Changing a minibinder against a DUF3783 protein

The starting design is a minibinder of 86 residues, modelled against a DUF3783 domain-containing protein from Candidatus Egerieicola.

Target sequence: MKARIVRQKRALLWGVDPAGEPAVSTIGICDRLGIVCRLPGKEGWTERVETLLDTPDTQGCPWEQPPLLLLSGLTDAELDDLLAQLRGAKAVWPYKAVVTPYNRSWSLEKLYRELEQEHRAVTGGGNEE

Starting binder sequence: QLPPENSVNRHQRRRIVRRARRSGNELTGDVTVQYRSGSLRTYRALARLRRDSRGRPYINFRNLEDPNYDRSFSVPVEPGDFDDDQ

The binder's second strand pairs with a target strand, through backbone hydrogen bonds from Gly38 to target Val98 and from Leu40 to target Lys96. On one side, the binder's first helix meets target Asp76 and Asp80. On the other, binder Tyr35, Ser37, Ser39 and Arg41 gather around target Glu118. Every structure and every gain or loss in binding described here is a computed prediction, unchecked by experiment.

Each design is made from the incumbent, the best design so far, and compared with it. Changed residues always belong to the binder.

1. Problem: What follows from Pro4Ala, Glu5Tyr and Asp30Glu? Pro4 and Glu5 have no lasting target contact, while Asp30 in the first strand forms a salt bridge with target Arg87. Solution: The design scores about level with the incumbent, which stays. Glu30 keeps the bridge and also packs against Arg87, and Tyr5 reaches target Val122. The pose shifts and binder Val17 leaves target Asp76, so gains and losses may cancel.

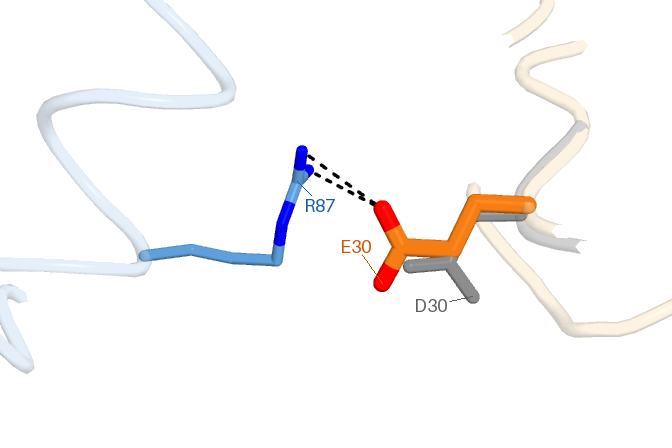
Asp30Glu beside target Arg87, with the old side chain gray, the new one orange and target residues blue, as in all the close-ups. Dashes in these pictures mark polar contacts in a single prediction; the description keeps to bonds found in a majority of the models.

2. Problem: How does Leu40Asn fare? Besides pairing through its backbone, Leu40 rests its side chain against target Leu79, Lys96, Ala97 and Val98. Solution: It scores below the incumbent, and no reliable bound arrangement emerges. Asparagine is close to leucine in size but polar, so it probably suits this largely hydrophobic patch poorly.

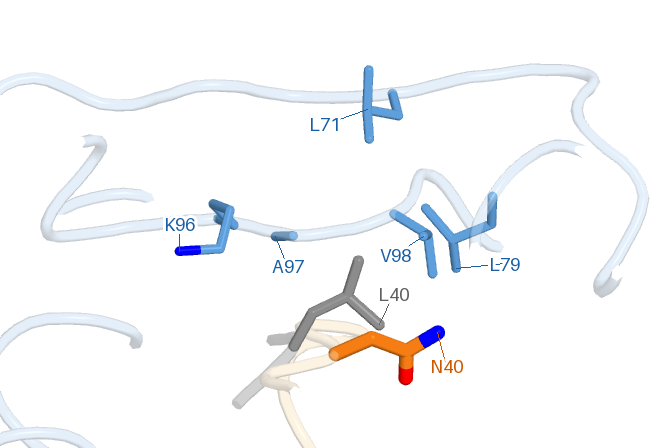
Leu40Asn among target Leu71, Leu79, Lys96, Ala97 and Val98.

3. Problem: What about Ser37Pro, Ser39Pro and Tyr43Phe? Both serines hydrogen-bond to target Glu118, the backbone of Ser37 also bonds to target Asn103, and Tyr43 grazes target Val122. Solution: The trio scores below the incumbent and cannot be placed with confidence. Proline lacks both the hydroxyl and the backbone NH of serine, and may distort the pairing strand, though no single change is isolated.

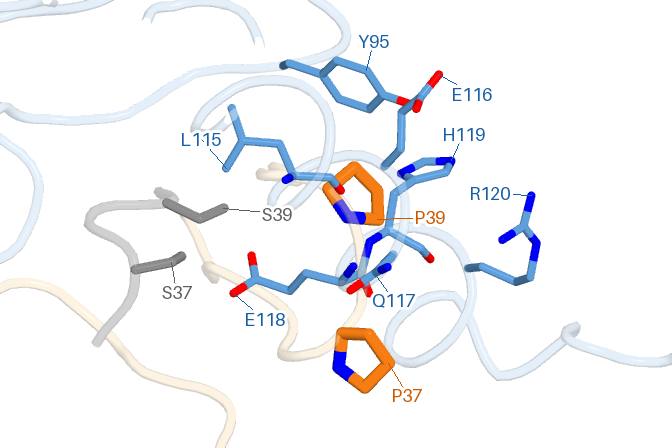
Ser37Pro and Ser39Pro, laid onto the earlier pose, near target Leu115, Glu118 and His119.

4. Problem: Does Arg71Gln matter? Arg71 lies in a loop and has no regular partner on the target. Solution: The result is roughly a tie, and the incumbent remains. Gln71 just brushes target Val122 in a shifted pose, and binder Arg36 stops packing against target Tyr102. The charge at position 71 seems to count for little.

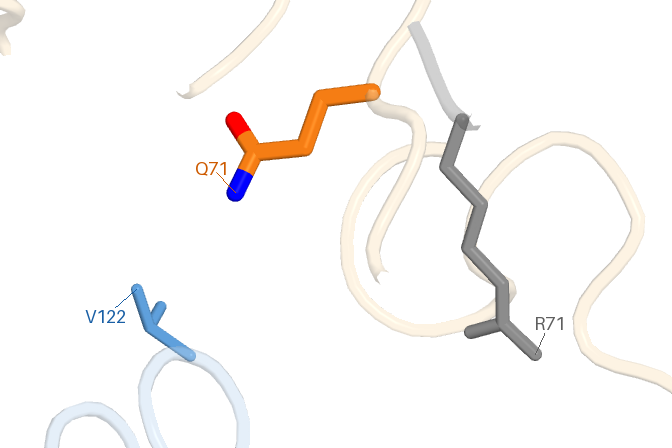
Arg71Gln near target Val122, with the old binder laid onto the new pose.

5. Problem: What do Glu5His, Arg19Asn and Ser37Leu do? Glu5 is free of the target. Helical Arg19 packs against target Asp80 and Ala84 and pairs with the charge of Asp80, but sits near the like-charged target Arg87. Ser37 bonds to target Asn103 and Glu118. Solution: The design scores about even with the incumbent. His5 and Asn19 hold no contact. Leu37 keeps the backbone bond and lies against target Trp106, Glu114 and Glu118, perhaps making up for the missing hydroxyl. As the pose moves, binder Arg14 replaces Arg15 in a salt bridge with target Asp76.

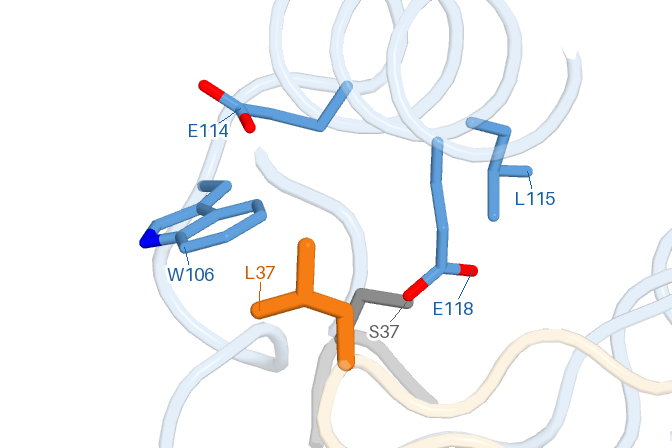
Ser37Leu beside target Trp106, Glu114, Leu115 and Glu118.

6. Problem: How do Ser7Pro, Arg15Tyr and Ser37Asp work together? Ser7 packs against target Glu118, Arg15 forms a salt bridge with target Asp76, and Ser37 bonds to target Asn103 and Glu118. Solution: They score below the incumbent, with no dependable pose. Since leucine is tolerated at 37, one plausible cause is repulsion between Asp37 and the target's nearby glutamates. The other changes may contribute.

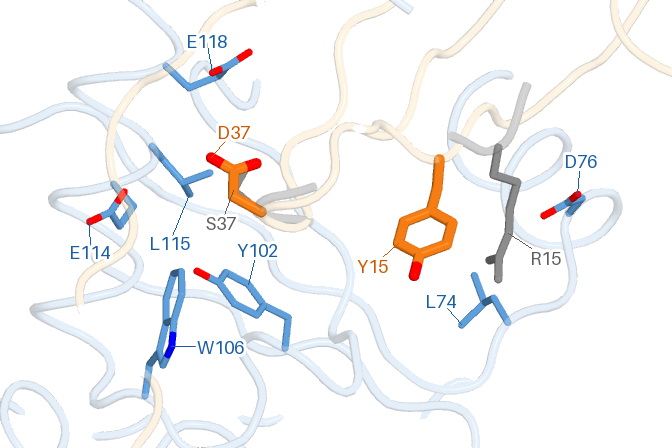
Ser37Asp and Arg15Tyr, with target residues including Asp76, Glu114 and Glu118.

7. Problem: What happens with Arg41Tyr? In the second strand, Arg41 forms a salt bridge with target Glu118, hydrogen-bonds to target His119 and packs against target Val122. Solution: The score is much the same as the incumbent's. Tyr41 retains only the packing against Val122, which suggests that arginine's polar contacts add little here, perhaps because water competes for them.

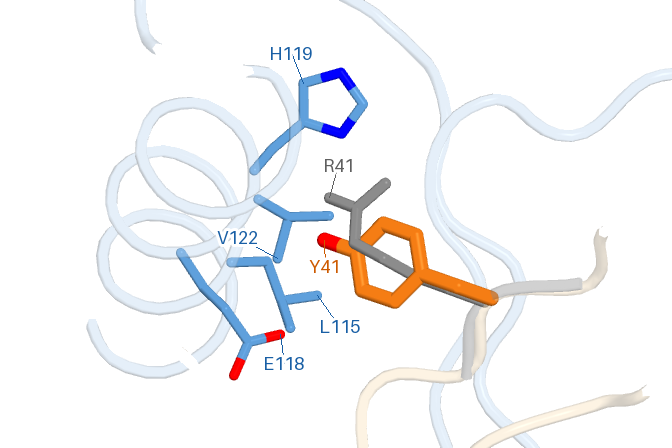
Arg41Tyr near target Leu115, Glu118, His119 and Val122.

8. Problem: What is the effect of Pro4Leu? Pro4, in the binder's opening loop, has no persistent contact. Solution: It scores on a par with the incumbent. Leu4 only skims target Gly126, and binder Val17 comes off target Asp76. The leucine apparently finds no pocket to fill.

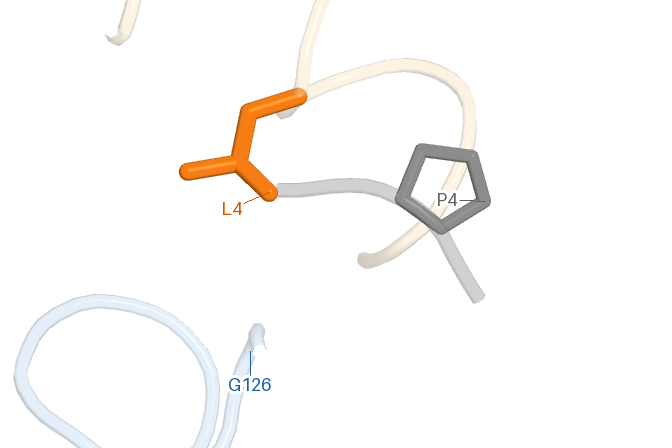
Pro4Leu near target Gly126, with the old binder laid onto the new pose.

9. Problem: Where do Tyr35Val, Leu40Trp and Arg41Met lead? Tyr35 lies against target Glu118 and Val122, Leu40 covers the patch around target Leu79 and Val98, and Arg41 touches target Glu118, His119 and Val122. Solution: This design scores below the incumbent, and its position on the target is uncertain. Tryptophan may be too bulky for the leucine's site, but shrinking Tyr35 could also matter.

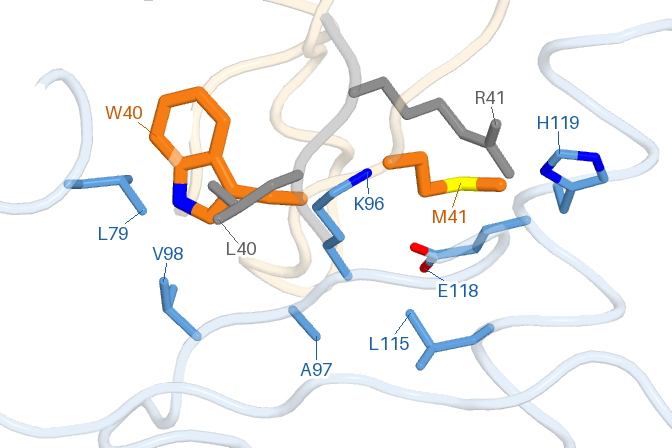
Leu40Trp and Arg41Met, with target residues including Leu79, Val98, Glu118 and His119.

10. Problem: What comes of Glu5Gln, Arg15Ala and Tyr35Trp? Glu5 has no partner, Arg15 bridges to target Asp76, and Tyr35 packs against target Glu118 and Val122. Solution: The design and the incumbent score about alike. Trp35 keeps the tyrosine's contacts, Gln5 grazes target Ala121, and Ala15 is disengaged. In the shifted pose, binder Arg14 bridges to Asp76, so this arginine-rich helix seems able to supply a substitute.

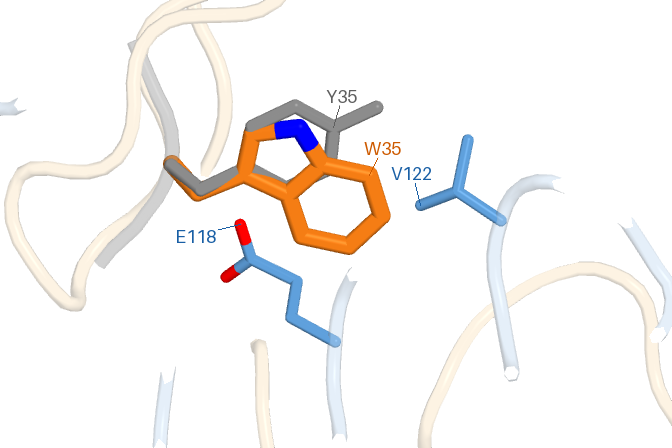
Tyr35Trp against target Glu118 and Val122.

11. Problem: How does the binder take Arg19Asn, Thr32Leu and Arg41Gln? Arg19 bridges to target Asp80, Thr32 in the first strand touches target Leu83, and Arg41 meets target Glu118, His119 and Val122. Solution: It scores about level, leaving the starting design as incumbent. The pose shifts, Leu32 still packs against Leu83, and Asn19 and Gln41 make only glancing contact. Neither arginine's salt bridge appears essential.

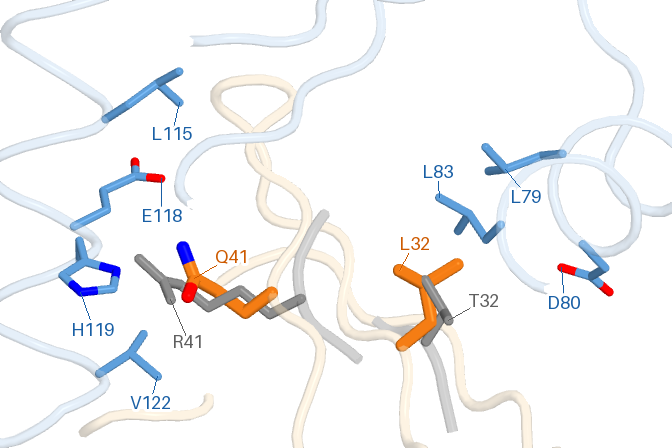
Arg41Gln and Thr32Leu, with target residues including Leu83, Glu118, His119 and Val122.

12. Problem: What does Asn60Tyr bring? Asn60 sits in the third strand, with no lasting target contact. Solution: It scores far above the incumbent and takes its place, so Tyr60 is carried forward. The tyrosine makes no steady contact either, but the pose changes. Binder Asn9 and His11 now pack against target Asp76, and Asn9 hydrogen-bonds to target Asp80. Binder Arg15 and Val17 leave Asp76, and Arg36 stops packing against target Tyr102. The effect is presumably indirect, perhaps through the binder's own fold, though the contacts do not reveal how.

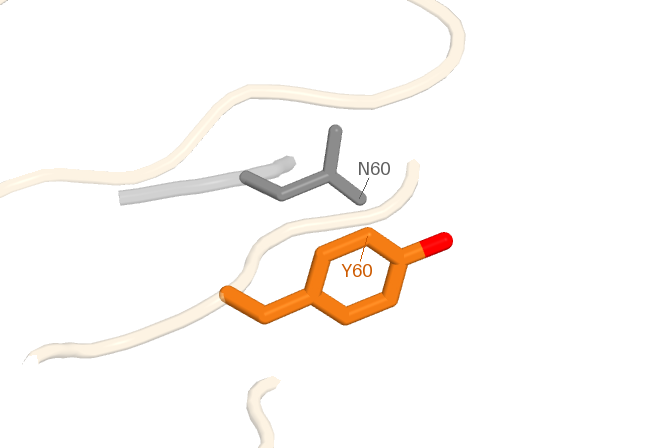
Asn60Tyr, with no target residue close enough to be drawn.

13. Problem: What follows from Pro3Ala, Tyr35Trp and Asp66Gln? In the new incumbent, Tyr35 packs against target Glu118, while the two loop residues have no stable contact. Solution: The design scores far below the incumbent. Trp35 still meets Glu118, and Ala3 and Gln66 stay clear, but the pose moves. Binder Asn9 loses target Asp76 and Asp80, and His11 loses Asp76, which may explain the drop. Trp35 was tolerated in design 10, so it is not an obvious culprit.

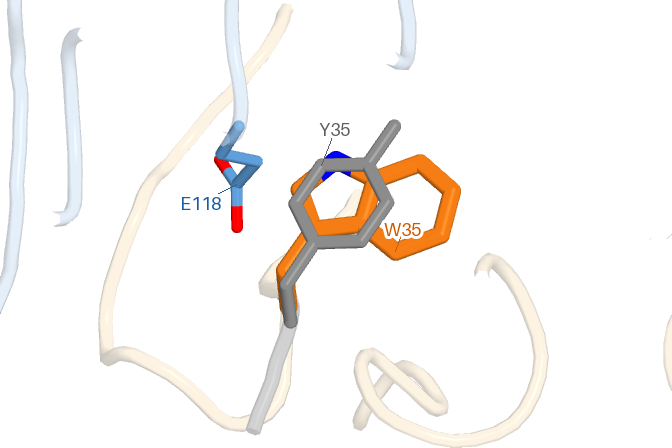
Tyr35Trp beside target Glu118.

14. Problem: How does Asn9Ser compare? Just ahead of the first helix, Asn9 packs against target Asp76 and hydrogen-bonds to target Asp80. Solution: This single change scores far below the incumbent. Ser9 holds neither contact, and in the shifted pose binder His11 leaves target Ala77, although Arg41 regains its bond to target His119. Serine is probably too short to stand in for the asparagine amide.

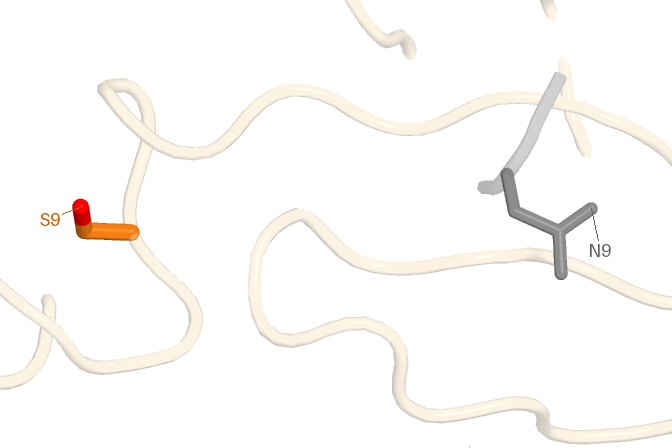
Asn9Ser, with the old binder laid onto the new pose and no target residue close enough to be drawn.

15. Problem: What about Arg10Met, His11Ser and Tyr69Ile? The backbone of Arg10 bonds to target Asp76, His11 lies against target Asp76, Ala77 and Asp80, and Tyr69 in a loop packs against target Val122. Solution: Together they score far below the incumbent. Met10 and Ser11 disengage, as does binder Asn9, while Ile69 moves to target Thr123. Binder Arg15 returns to Asp76, suggesting a slide back toward the starting arrangement.

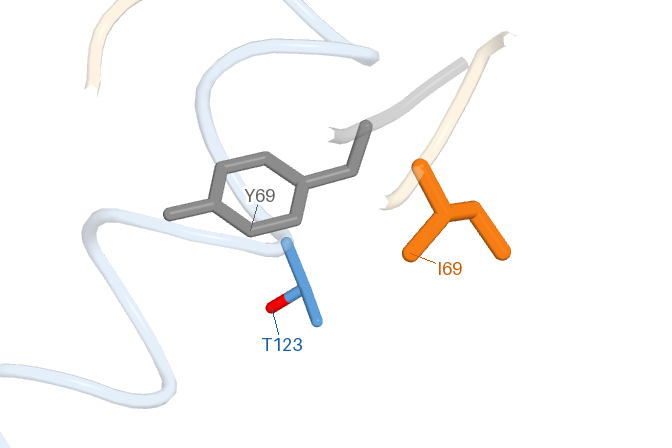
Tyr69Ile near target Thr123, with the old binder laid onto the new pose.

16. Problem: What do His11Asn, Thr32Trp and Tyr69Leu do? His11 covers target Asp76, Ala77 and Asp80, Thr32 touches target Leu83, and Tyr69 touches target Val122. Solution: The design scores far below the incumbent. Trp32 spreads over target Asp76, Leu79 and Leu83 and hydrogen-bonds to Asp80, but Asn11 only grazes Asp76 and Leu69 is out of contact. The new packing may not repay those losses, or the tryptophan may itself crowd the site.

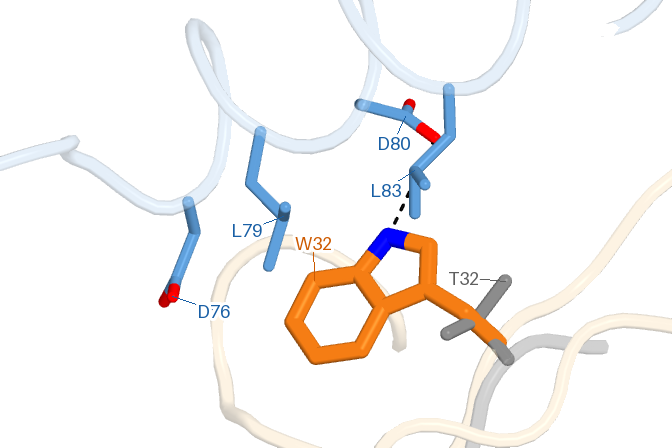
Thr32Trp among target Asp76, Leu79, Asp80 and Leu83.

17. Problem: How do His11Phe, Arg36Glu and Tyr69Leu fare? His11 sits against target Asp76, Ala77 and Asp80, Arg36 brushes target Tyr102, and Tyr69 rests on target Val122. Solution: Their score falls far below the incumbent's. The pose shifts, taking Phe11 to target Glu118 and Leu69 to target Thr123, while Glu36 still brushes Tyr102. Binder Asn9 loses its hold. A nonpolar ring may suit the aspartates poorly, but every design that changes His11 also changes Tyr69, so their effects cannot be separated.

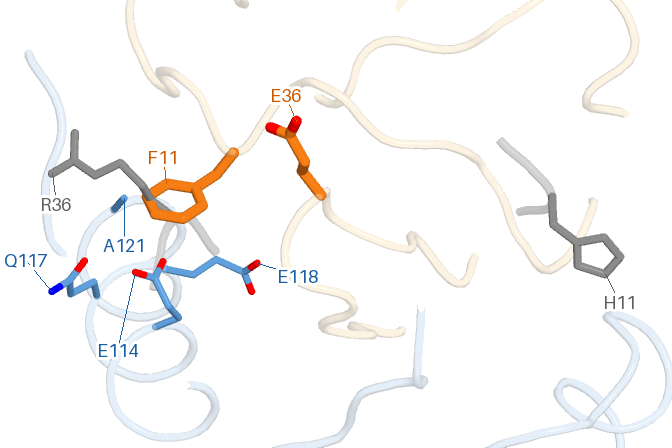
His11Phe and Arg36Glu, with the old binder laid onto the new pose, near target Glu114, Gln117, Glu118 and Ala121.

18. Problem: What results from Asn6His, Ser7Thr and Asn68Phe? All lie in loops, and none of the old residues has a steady target contact in the incumbent. Solution: The design scores above the incumbent and replaces it. The new residues also stay off the target, but binder Leu2 and Pro3 now pack against target Tyr102, and Arg41 trades packing on target Val122 for a hydrogen bond to His119. The changes may help position the opening loop, though none can be credited alone.

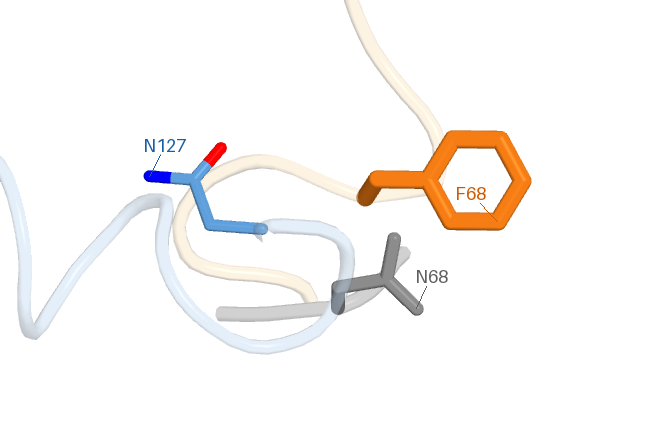
Asn68Phe near target Asn127.

Design 18 is the best overall. It carries Asn6His, Ser7Thr, Asn60Tyr and Asn68Phe, scores far above the starting design, and has a confidently predicted interface.

Final binder sequence: QLPPEHTVNRHQRRRIVRRARRSGNELTGDVTVQYRSGSLRTYRALARLRRDSRGRPYIYFRNLEDPFYDRSFSVPVEPGDFDDDQ

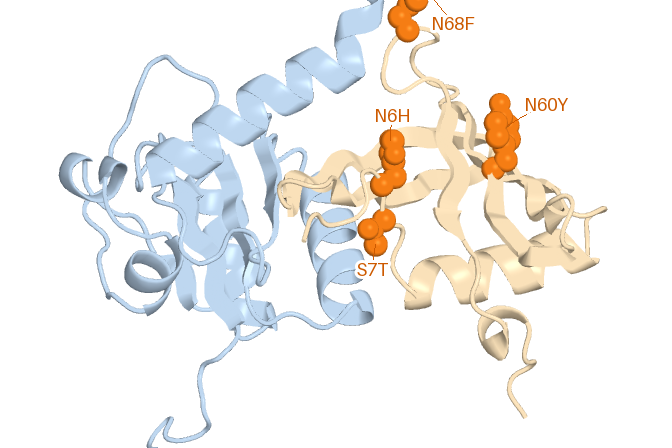
The final complex, with the target pale blue, the binder pale orange and the side chains that differ from the start as orange spheres.

For this target, the predictions favor a binder strand paired with target Lys96 and Val98, with a medium-sized hydrophobic side chain, leucine, at binder position 40. At target Asp76 and Asp80, they favor the amide of binder Asn9, alongside the backbone of Arg10 and probably the polar ring of His11. Binder Ser37 and Ser39 offer hydroxyls to target Glu118, although 37 also accepts leucine. Aromatic rings at binder positions 35 and 69 appear to suit target Glu118 and Val122, respectively, and position 32 accepts threonine or leucine against target Leu83. Away from direct contact, the predictions favor Tyr60 and the combination of His6, Thr7 and Phe68, while the original arginine salt bridges seem replaceable.

They argue against asparagine at 40 and serine at 9. With less certainty, because these changes come in groups, they also disfavor tryptophan at 32 or 40, proline at 37 or 39, an acidic side chain at 37, and replacing His11 and Tyr69 together.